# Tuning a minibinder against a DUF721 domain

The binder covers a patch of a DUF721 domain-containing protein from a Marinimicrobia bacterium, where a helix with exposed hydrophobic side chains lies beside a largely polar strand. The binder is a 94-residue miniprotein, and each round tests one mutation against the working design, meaning the best so far. Every structure and binding outcome here is computed, and none has been measured.

Target sequence: MSDYLKGTNFKKIKAAINISTAWKNIVGKTIAKNTEIQNFKNGKVTVKTVNPIWRNELIFQKEDLLNRLKKEEPELNIKEIEFR

Starting binder: SVYEFELVVRARNAEEARAALEELVAEARKYEEEFGIRVTLTRLSSRRLRIVIVYPQGEYLLMKALAEQALDIVRAHGGYLLSSRRRRLRRAHQ

Folding the sequences together gives this model.
């Protein structure tokens, strides 16, 4: 079994755990329960919200939330965040 | 809230389906032991398997990474995805 295959999947799994944990830490339980990390690819974190009111609220905080994510998880090279 | 993500897949043939299932069983044990993510595996026919991943709200990205791992196992046996579906399970007291 190739070390590269294990390393690749392990990295994705660790990134998923770390982003989800960081998100909850940054936004708190209430916001976390109304959001869902949908994707992380090419430095882009995609966050789905339960309704447009939450989406608009989080878009307003976009730059601050992105900076906090970058600080919490510098090794993931997070470059942008998208709210849907 | 608790969700389930269902994958229905087809392997190259019956022997590859059996081999894929054995690997998926081992992988499913790792998912539960390491992450508390329960996986249910069902052989639907000689070539078709059902993979159901049960995960708590907030762990969708982890569930996706685990589902991709399971699909990689299936693809290694000449298989492919037929369908997938996400459902919210009945809400229990949080």
């Amino acid at each position: 079994m190739s070390d590269y295959l294990k390393g690749t999947n392990f990295k994705k799994i660790k990134a998923a755990i770390n982003i989800s944990t960081a998100w909850k830490n940054i936004v708190g339980k209430t916001i976390a329960k109304n959001t869902e990390i949908q994707n992380f690819k090419n430095g882009k974190v995609t966050v789905k919200t339960v309704n447009p009111i939450w989406r608009n609220e989080l878009i307003f905080q976009k730059e601050d939330l992105l900076n906090r994510l970058k600080k919490e998880e510098p090794e993931l090279n997070i470059k942008e965040i998208e709210f849907r | 809230s608790v969700y389930e993500f269902e994958l229905v897949v087809r392997a190259r043939n019956a022997e590859e389906a059996r081999a894929a299932l054995e690997e998926l069983v081992a992988e499913a044990r790792k998912y539960e032991e390491e992450f508390g993510i329960r996986v249910t595996l069902t052989r639907l026919s000689s070539r078709r398997l059902r993979i159901v991943i049960v995960y708590p709200q907030g762990e969708y990205l982890l569930m996706k990474a685990l589902a991709e791992q399971a699909l990689d196992i299936v693809r290694a046996h000449g298989g492919y995805l037929l369908s997938s579906r996400r459902r919210r399970l009945r809400r229990a007291h949080q």

## Round 1: Q57->L

Q57->L, in a binder loop, is a large predicted loss. The glutamine hydrogen-bonds to the backbone of target T35. Leucine rests against target E36 instead, and binder L61 loses touch with target I19. The exposed strand backbone probably needs a polar partner, a role leucine's side chain cannot fill.

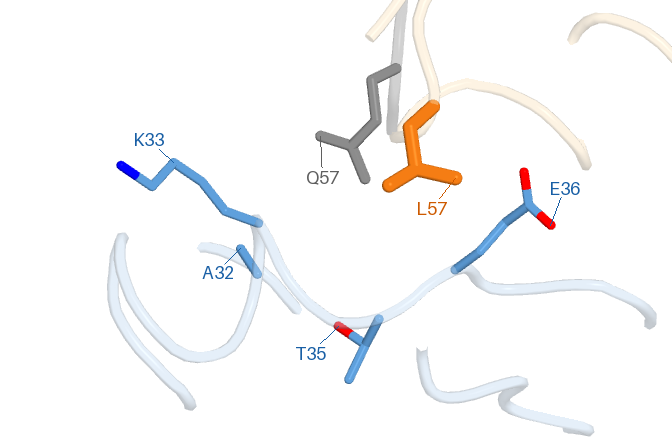
Q57->L near target A32, K33, T35 and E36, with the old side chain gray, the new one orange and target residues blue. Each close-up shows one of several predicted models, with close polar atoms joined by dashes; the description keeps to bonds found in a majority of the models.

## Round 2: D72->N

In binder helix 2, D72->N is computed to be strongly favorable and joins the working design. Aspartate only grazes target N9, and asparagine has no consistent contact, so local interactions do not explain the gain. Removing the negative charge may favor a different placement.

The binder does move. Its E27 now meets target F10, its Y31 meets target I17, and its G58 backbone hydrogen-bonds to target E36. In exchange, binder F35 leaves target I13, and binder R86 gives up its salt bridge to target E36.

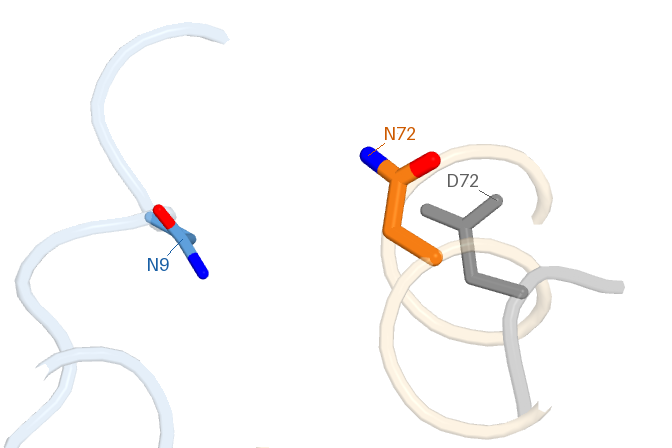
D72->N beside target N9.

## Round 3: E59->Q

The loop mutation E59->Q brings a large predicted loss. Glutamate hydrogen-bonds to target S20 and forms a salt bridge with target K24, whereas glutamine merely brushes S20. The binder shifts, bringing its Q57 against target K33 and restoring its R86 salt bridge, but shedding the contacts gained in round 2. Since the two side chains are similar in shape, the charge is probably what matters.

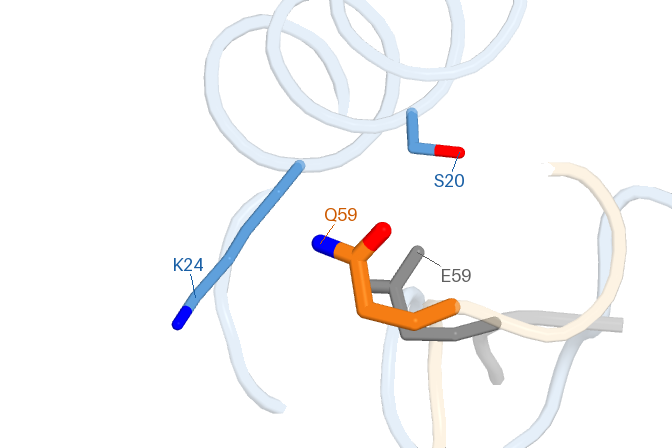
E59->Q with target S20 and K24.

## Round 4: L62->F

L62->F, in helix 2, is computed to be strongly unfavorable. Leucine sits against target A16 and I17, while phenylalanine contacts target I13 and I17 in a shifted pose. Binder Y31 moves from I17 to I13, the other round 2 gains disappear, and binder R86 regains its salt bridge. The ring seems too bulky for this spot on the target helix.

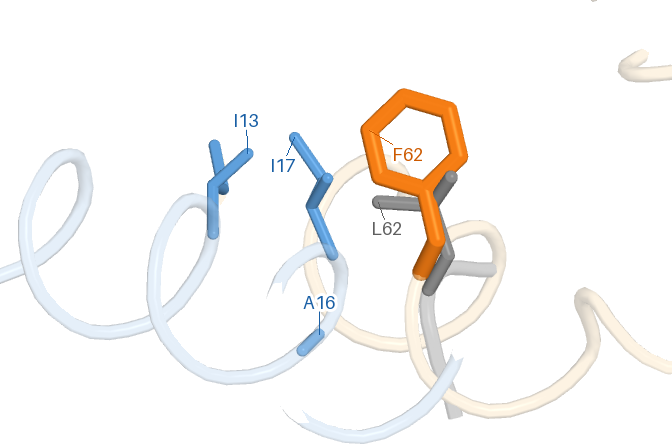
L62->F near target I13, A16 and I17.

## Round 5: Q69->M

Farther along helix 2, Q69->M leaves the prediction essentially unchanged and is not kept. Glutamine hydrogen-bonds to the backbone of target N9 and lies against target N9, F10 and I13. Methionine retains packing with N9 and F10. Binder N72 picks up a hydrogen bond to N9, while binder G58 loses its bond to target E36. The glutamine's polar tip therefore looks replaceable.

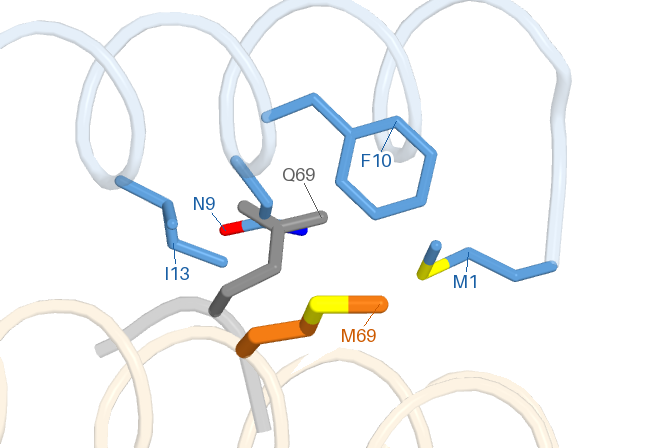
Q69->M among target M1, N9, F10 and I13.

## Round 6: Y60->Q

With Y60->Q in helix 2, the result is a predicted loss. Tyrosine spans E36 and Q38 on the target strand, but glutamine reaches only E36. Binder K64 also loses its hydrogen bond to target N39. The broad ring may both cover the strand and steady neighboring interactions.

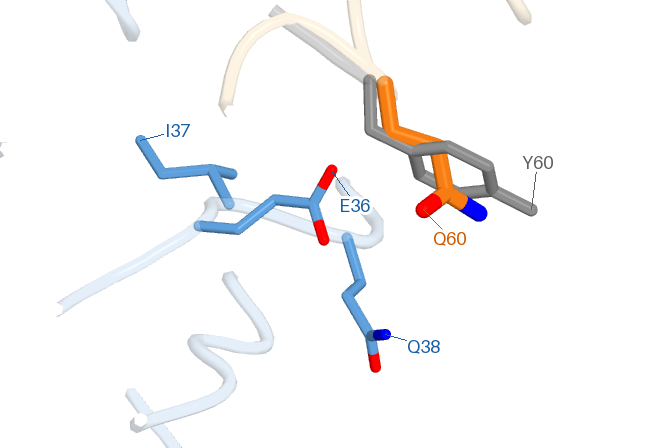
Y60->Q alongside target E36, I37 and Q38.

## Round 7: A20->E

A20->E, in helix 1, is computed to be neutral, so alanine stays. Neither side chain makes a lasting target contact, which suggests that the added charge falls outside the interface.

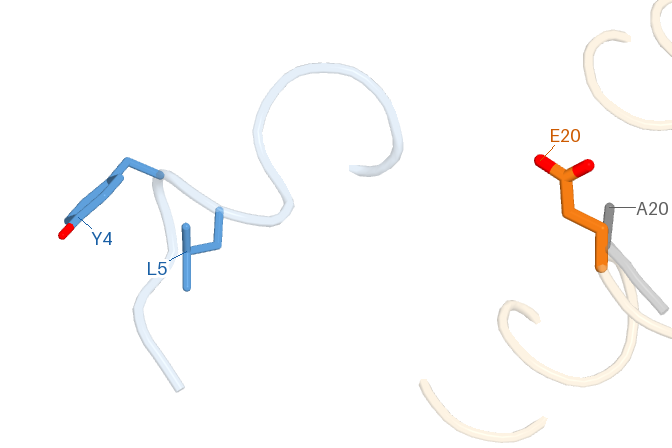
A20->E with target Y4 and L5.

## Round 8: E23->A

Also in helix 1, E23->A gives a large predicted loss. Glutamate only skims target K6 and F10, and alanine has no stable contact. Yet the binder shifts, trading the round 2 contacts for its R86 salt bridge. Such light contact hardly explains the size of the loss, though attraction to target K6 may help orient helix 1.

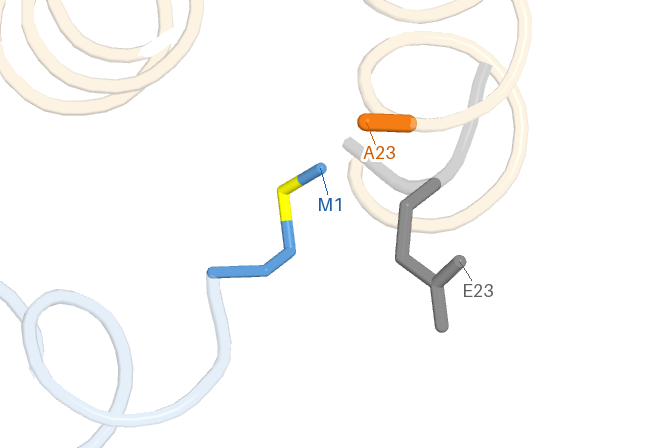
E23->A near target M1, with the old binder overlaid on the new pose.

## Round 9: L62->I

The helix 2 mutation L62->I is computed to be highly unfavorable. Leucine contacts target A16 and I17, but with isoleucine the binder cannot be placed reliably, leaving no new contacts to interpret. Isoleucine branches closer to the backbone and suits helices less well. Together with round 4, this suggests that the position needs leucine's shape as well as its hydrophobicity.

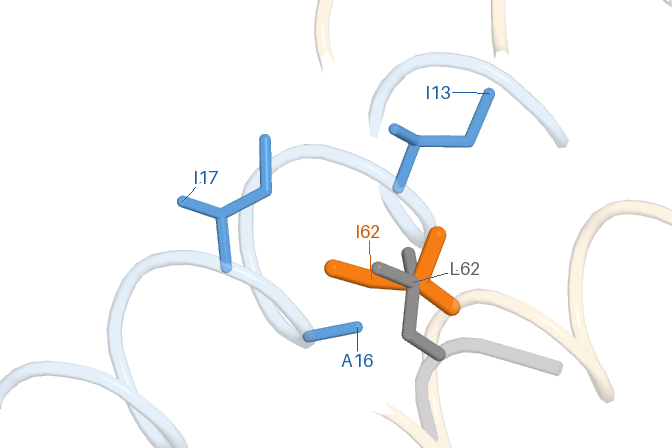
L62->I with target I13, A16 and I17.

## Round 10: F35->M

F35->M, in a binder loop, produces a large predicted loss. The ring leans on target I17, whereas methionine makes only glancing contact with target I17, S20, T21 and K24. Binder Y31 slips to target I13, and the round 2 contacts again give way to the binder's R86 salt bridge. A flexible chain apparently cannot supply the ring's firm support.

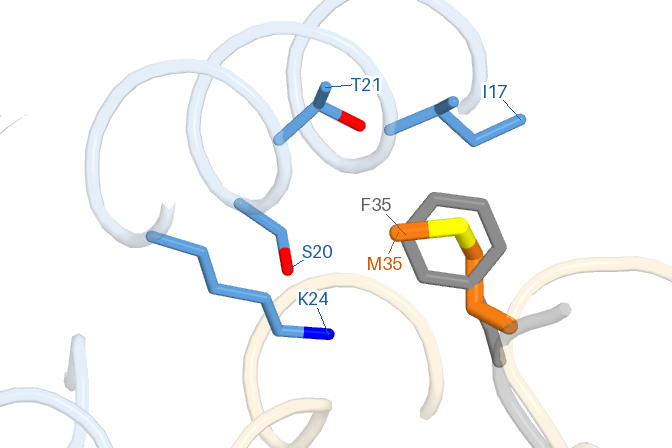
F35->M near target I17, S20, T21 and K24.

## Round 11: L61->P

For L61->P in helix 2, the computed effect is strongly unfavorable. Leucine bridges the target's helix (A16, I19) and strand (I37, N39). The proline variant has no dependable modelled placement. Proline lacks both leucine's reach and a backbone NH, so it probably empties this groove and may distort the binder helix.

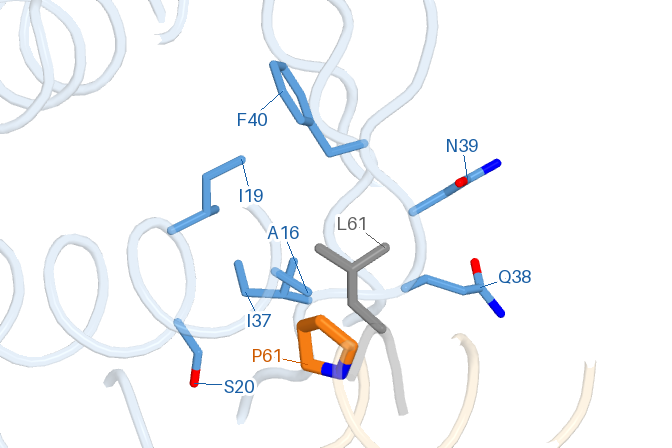
L61->P amid target A16, I19, S20 and I37 through F40.

## Round 12: K64->S

K64->S, in helix 2, comes out as a predicted loss. Lysine hydrogen-bonds to target N39 and the backbone of target Q38, while serine holds no regular contact. Serine can donate a hydrogen bond too, but is presumably too short to reach the strand.

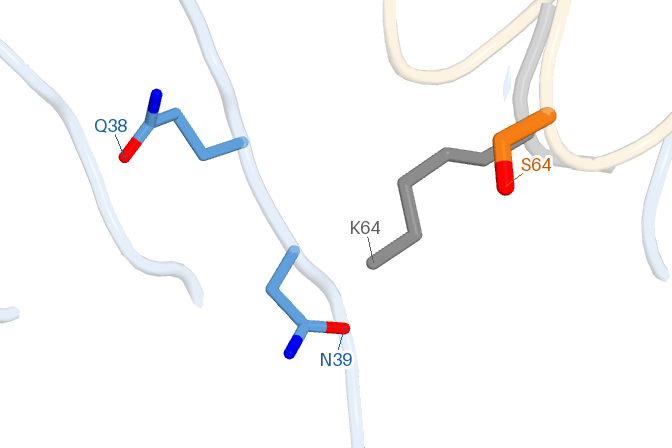
K64->S opposite target Q38 and N39.

## Round 13: Y31->W

In helix 1, Y31->W is computed to be very unfavorable. Tyrosine lies against target I17, but tryptophan only grazes target Y4 as the binder moves. Binder F35, Q57 and R86 gain contacts with target I13, A32 and E36, respectively, while binder E27, G58 and E59 lose their interactions with target F10, E36 and S20. The larger ring likely does not fit where tyrosine sits.

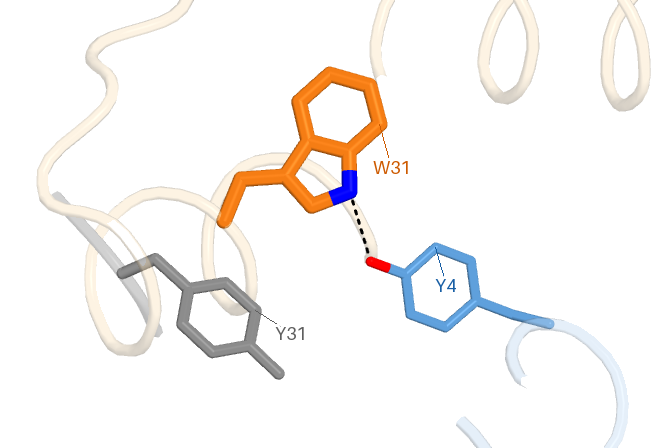
Y31->W near target Y4, with the old binder superimposed on the new pose.

## Round 14: Q69->F

Q69->F, in helix 2, is a predicted gain and enters the working design. Phenylalanine gives up the hydrogen bond to the target N9 backbone, but keeps packing with target N9, F10 and I13 and extends to M1. Binder E23 settles against target K6 in a salt bridge, binder N72 hydrogen-bonds to N9, and binder G58 loses its bond to target E36.

Methionine brings the same N72 and G58 changes without a gain, so the ring's wider coverage and the E23 pairing are the likelier causes.

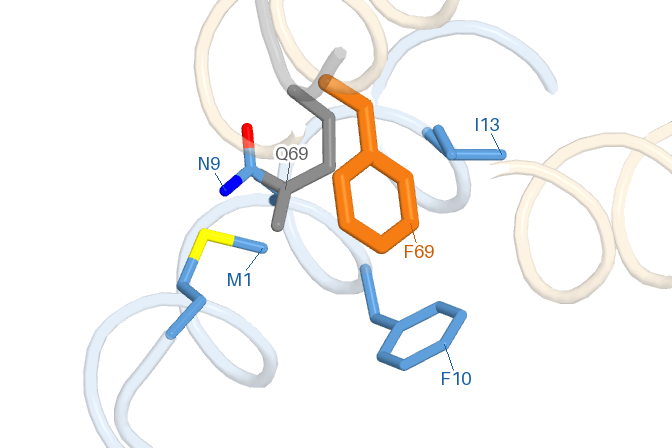
Q69->F among target M1, N9, F10 and I13.

## Round 15: L66->F

One helical turn earlier, L66->F leads to a large predicted loss. Leucine nestles against target I13, which phenylalanine hardly reaches despite its size. Helix 1 also changes partners: binder E27 moves from target F10 to K6, binder Y31 moves from target I17 to N9 and F10, and binder E23 no longer rests against K6. The ring may disturb how the binder's helices sit together.

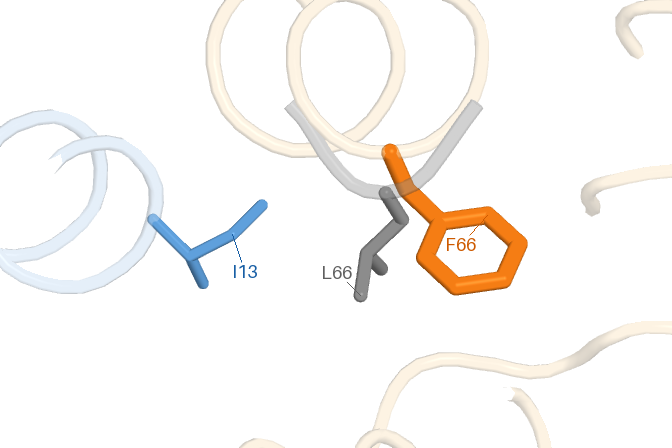
L66->F beside target I13.

## Round 16: V2->I

V2->I, in the binder's first strand, makes no appreciable predicted difference and is not carried forward. Neither residue engages the target, consistent with a conservative change away from the interface.

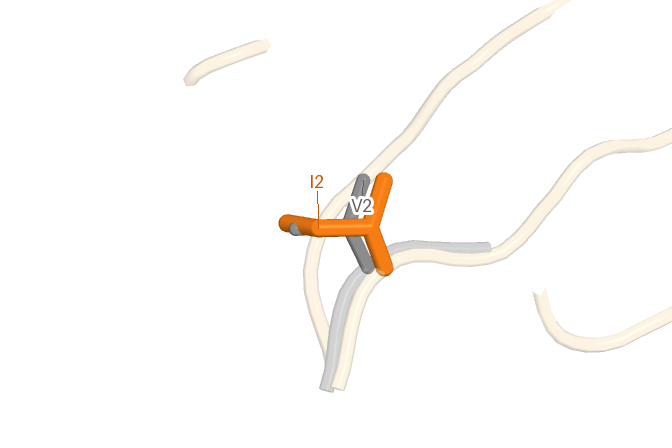
V2->I, with no target residue close enough to draw.

## Round 17: L66->I

L66->I, in helix 2, is computed to be strongly unfavorable. Isoleucine loses leucine's contact with target I13, and binder E23 and E27 lose their hold on target K6 and F10, respectively. Since both a larger residue and an isomer fare badly here, exact shape appears to matter.

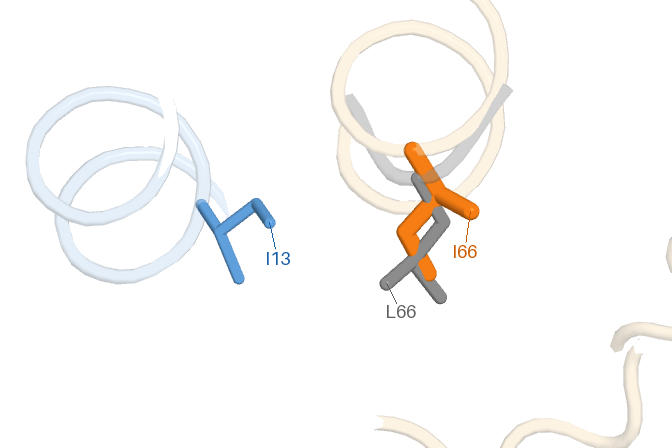
L66->I next to target I13.

## The resulting design

The best design overall is the one from round 14, carrying D72->N and Q69->F. It shows a large predicted gain over the start, and its interface is modelled with confidence.

Final binder: SVYEFELVVRARNAEEARAALEELVAEARKYEEEFGIRVTLTRLSSRRLRIVIVYPQGEYLLMKALAEFALNIVRAHGGYLLSSRRRRLRRAHQ

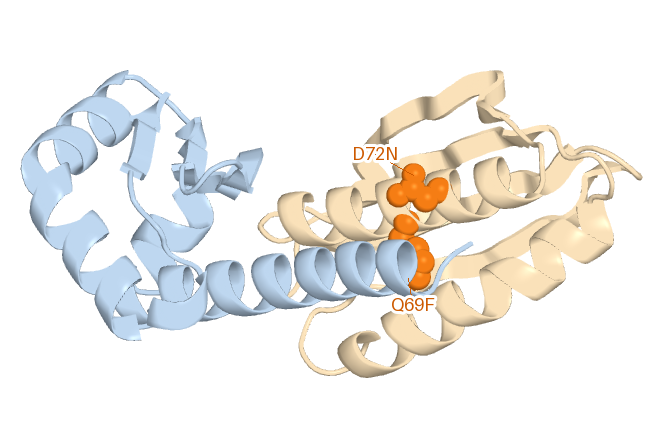
The whole final complex, with the target pale blue, the binder pale orange and the side chains from D72->N and Q69->F as orange spheres.

## What this target wants from a binder

The predictions favor a closely fitted hydrophobic center on binder helix 2. Binder L61 lies between the target's helix and strand, L62 covers target A16 and I17, and binder A65 and L66 meet target I13. Binder Y31 and F35 add aromatic rings against target I17. At binder position 69, phenylalanine is preferred, spanning target M1, N9, F10 and I13.

Around that center, they favor charged side chains long enough to reach their partners: binder E23, E59 and E68 pair with target K6, K24 and K12, respectively. Along the target strand, binder Y60 supplies a broad ring and K64 supplies hydrogen bonds. Binder position 72, near target N9, does better with neutral asparagine than with aspartate.

The predictions argue against phenylalanine or isoleucine at binder positions 62 and 66, proline at 61, tryptophan at 31 and leucine at 57. They also disfavor removing the charges at 23, 59 and 64 or the rings at 35 and 60. The salt bridge from binder R86 to target E36 is a poor guide, since it appears in both the final design and several losing variants. A better sign is helix 1 staying seated, with binder E27 on target F10 and binder Y31 on target I17.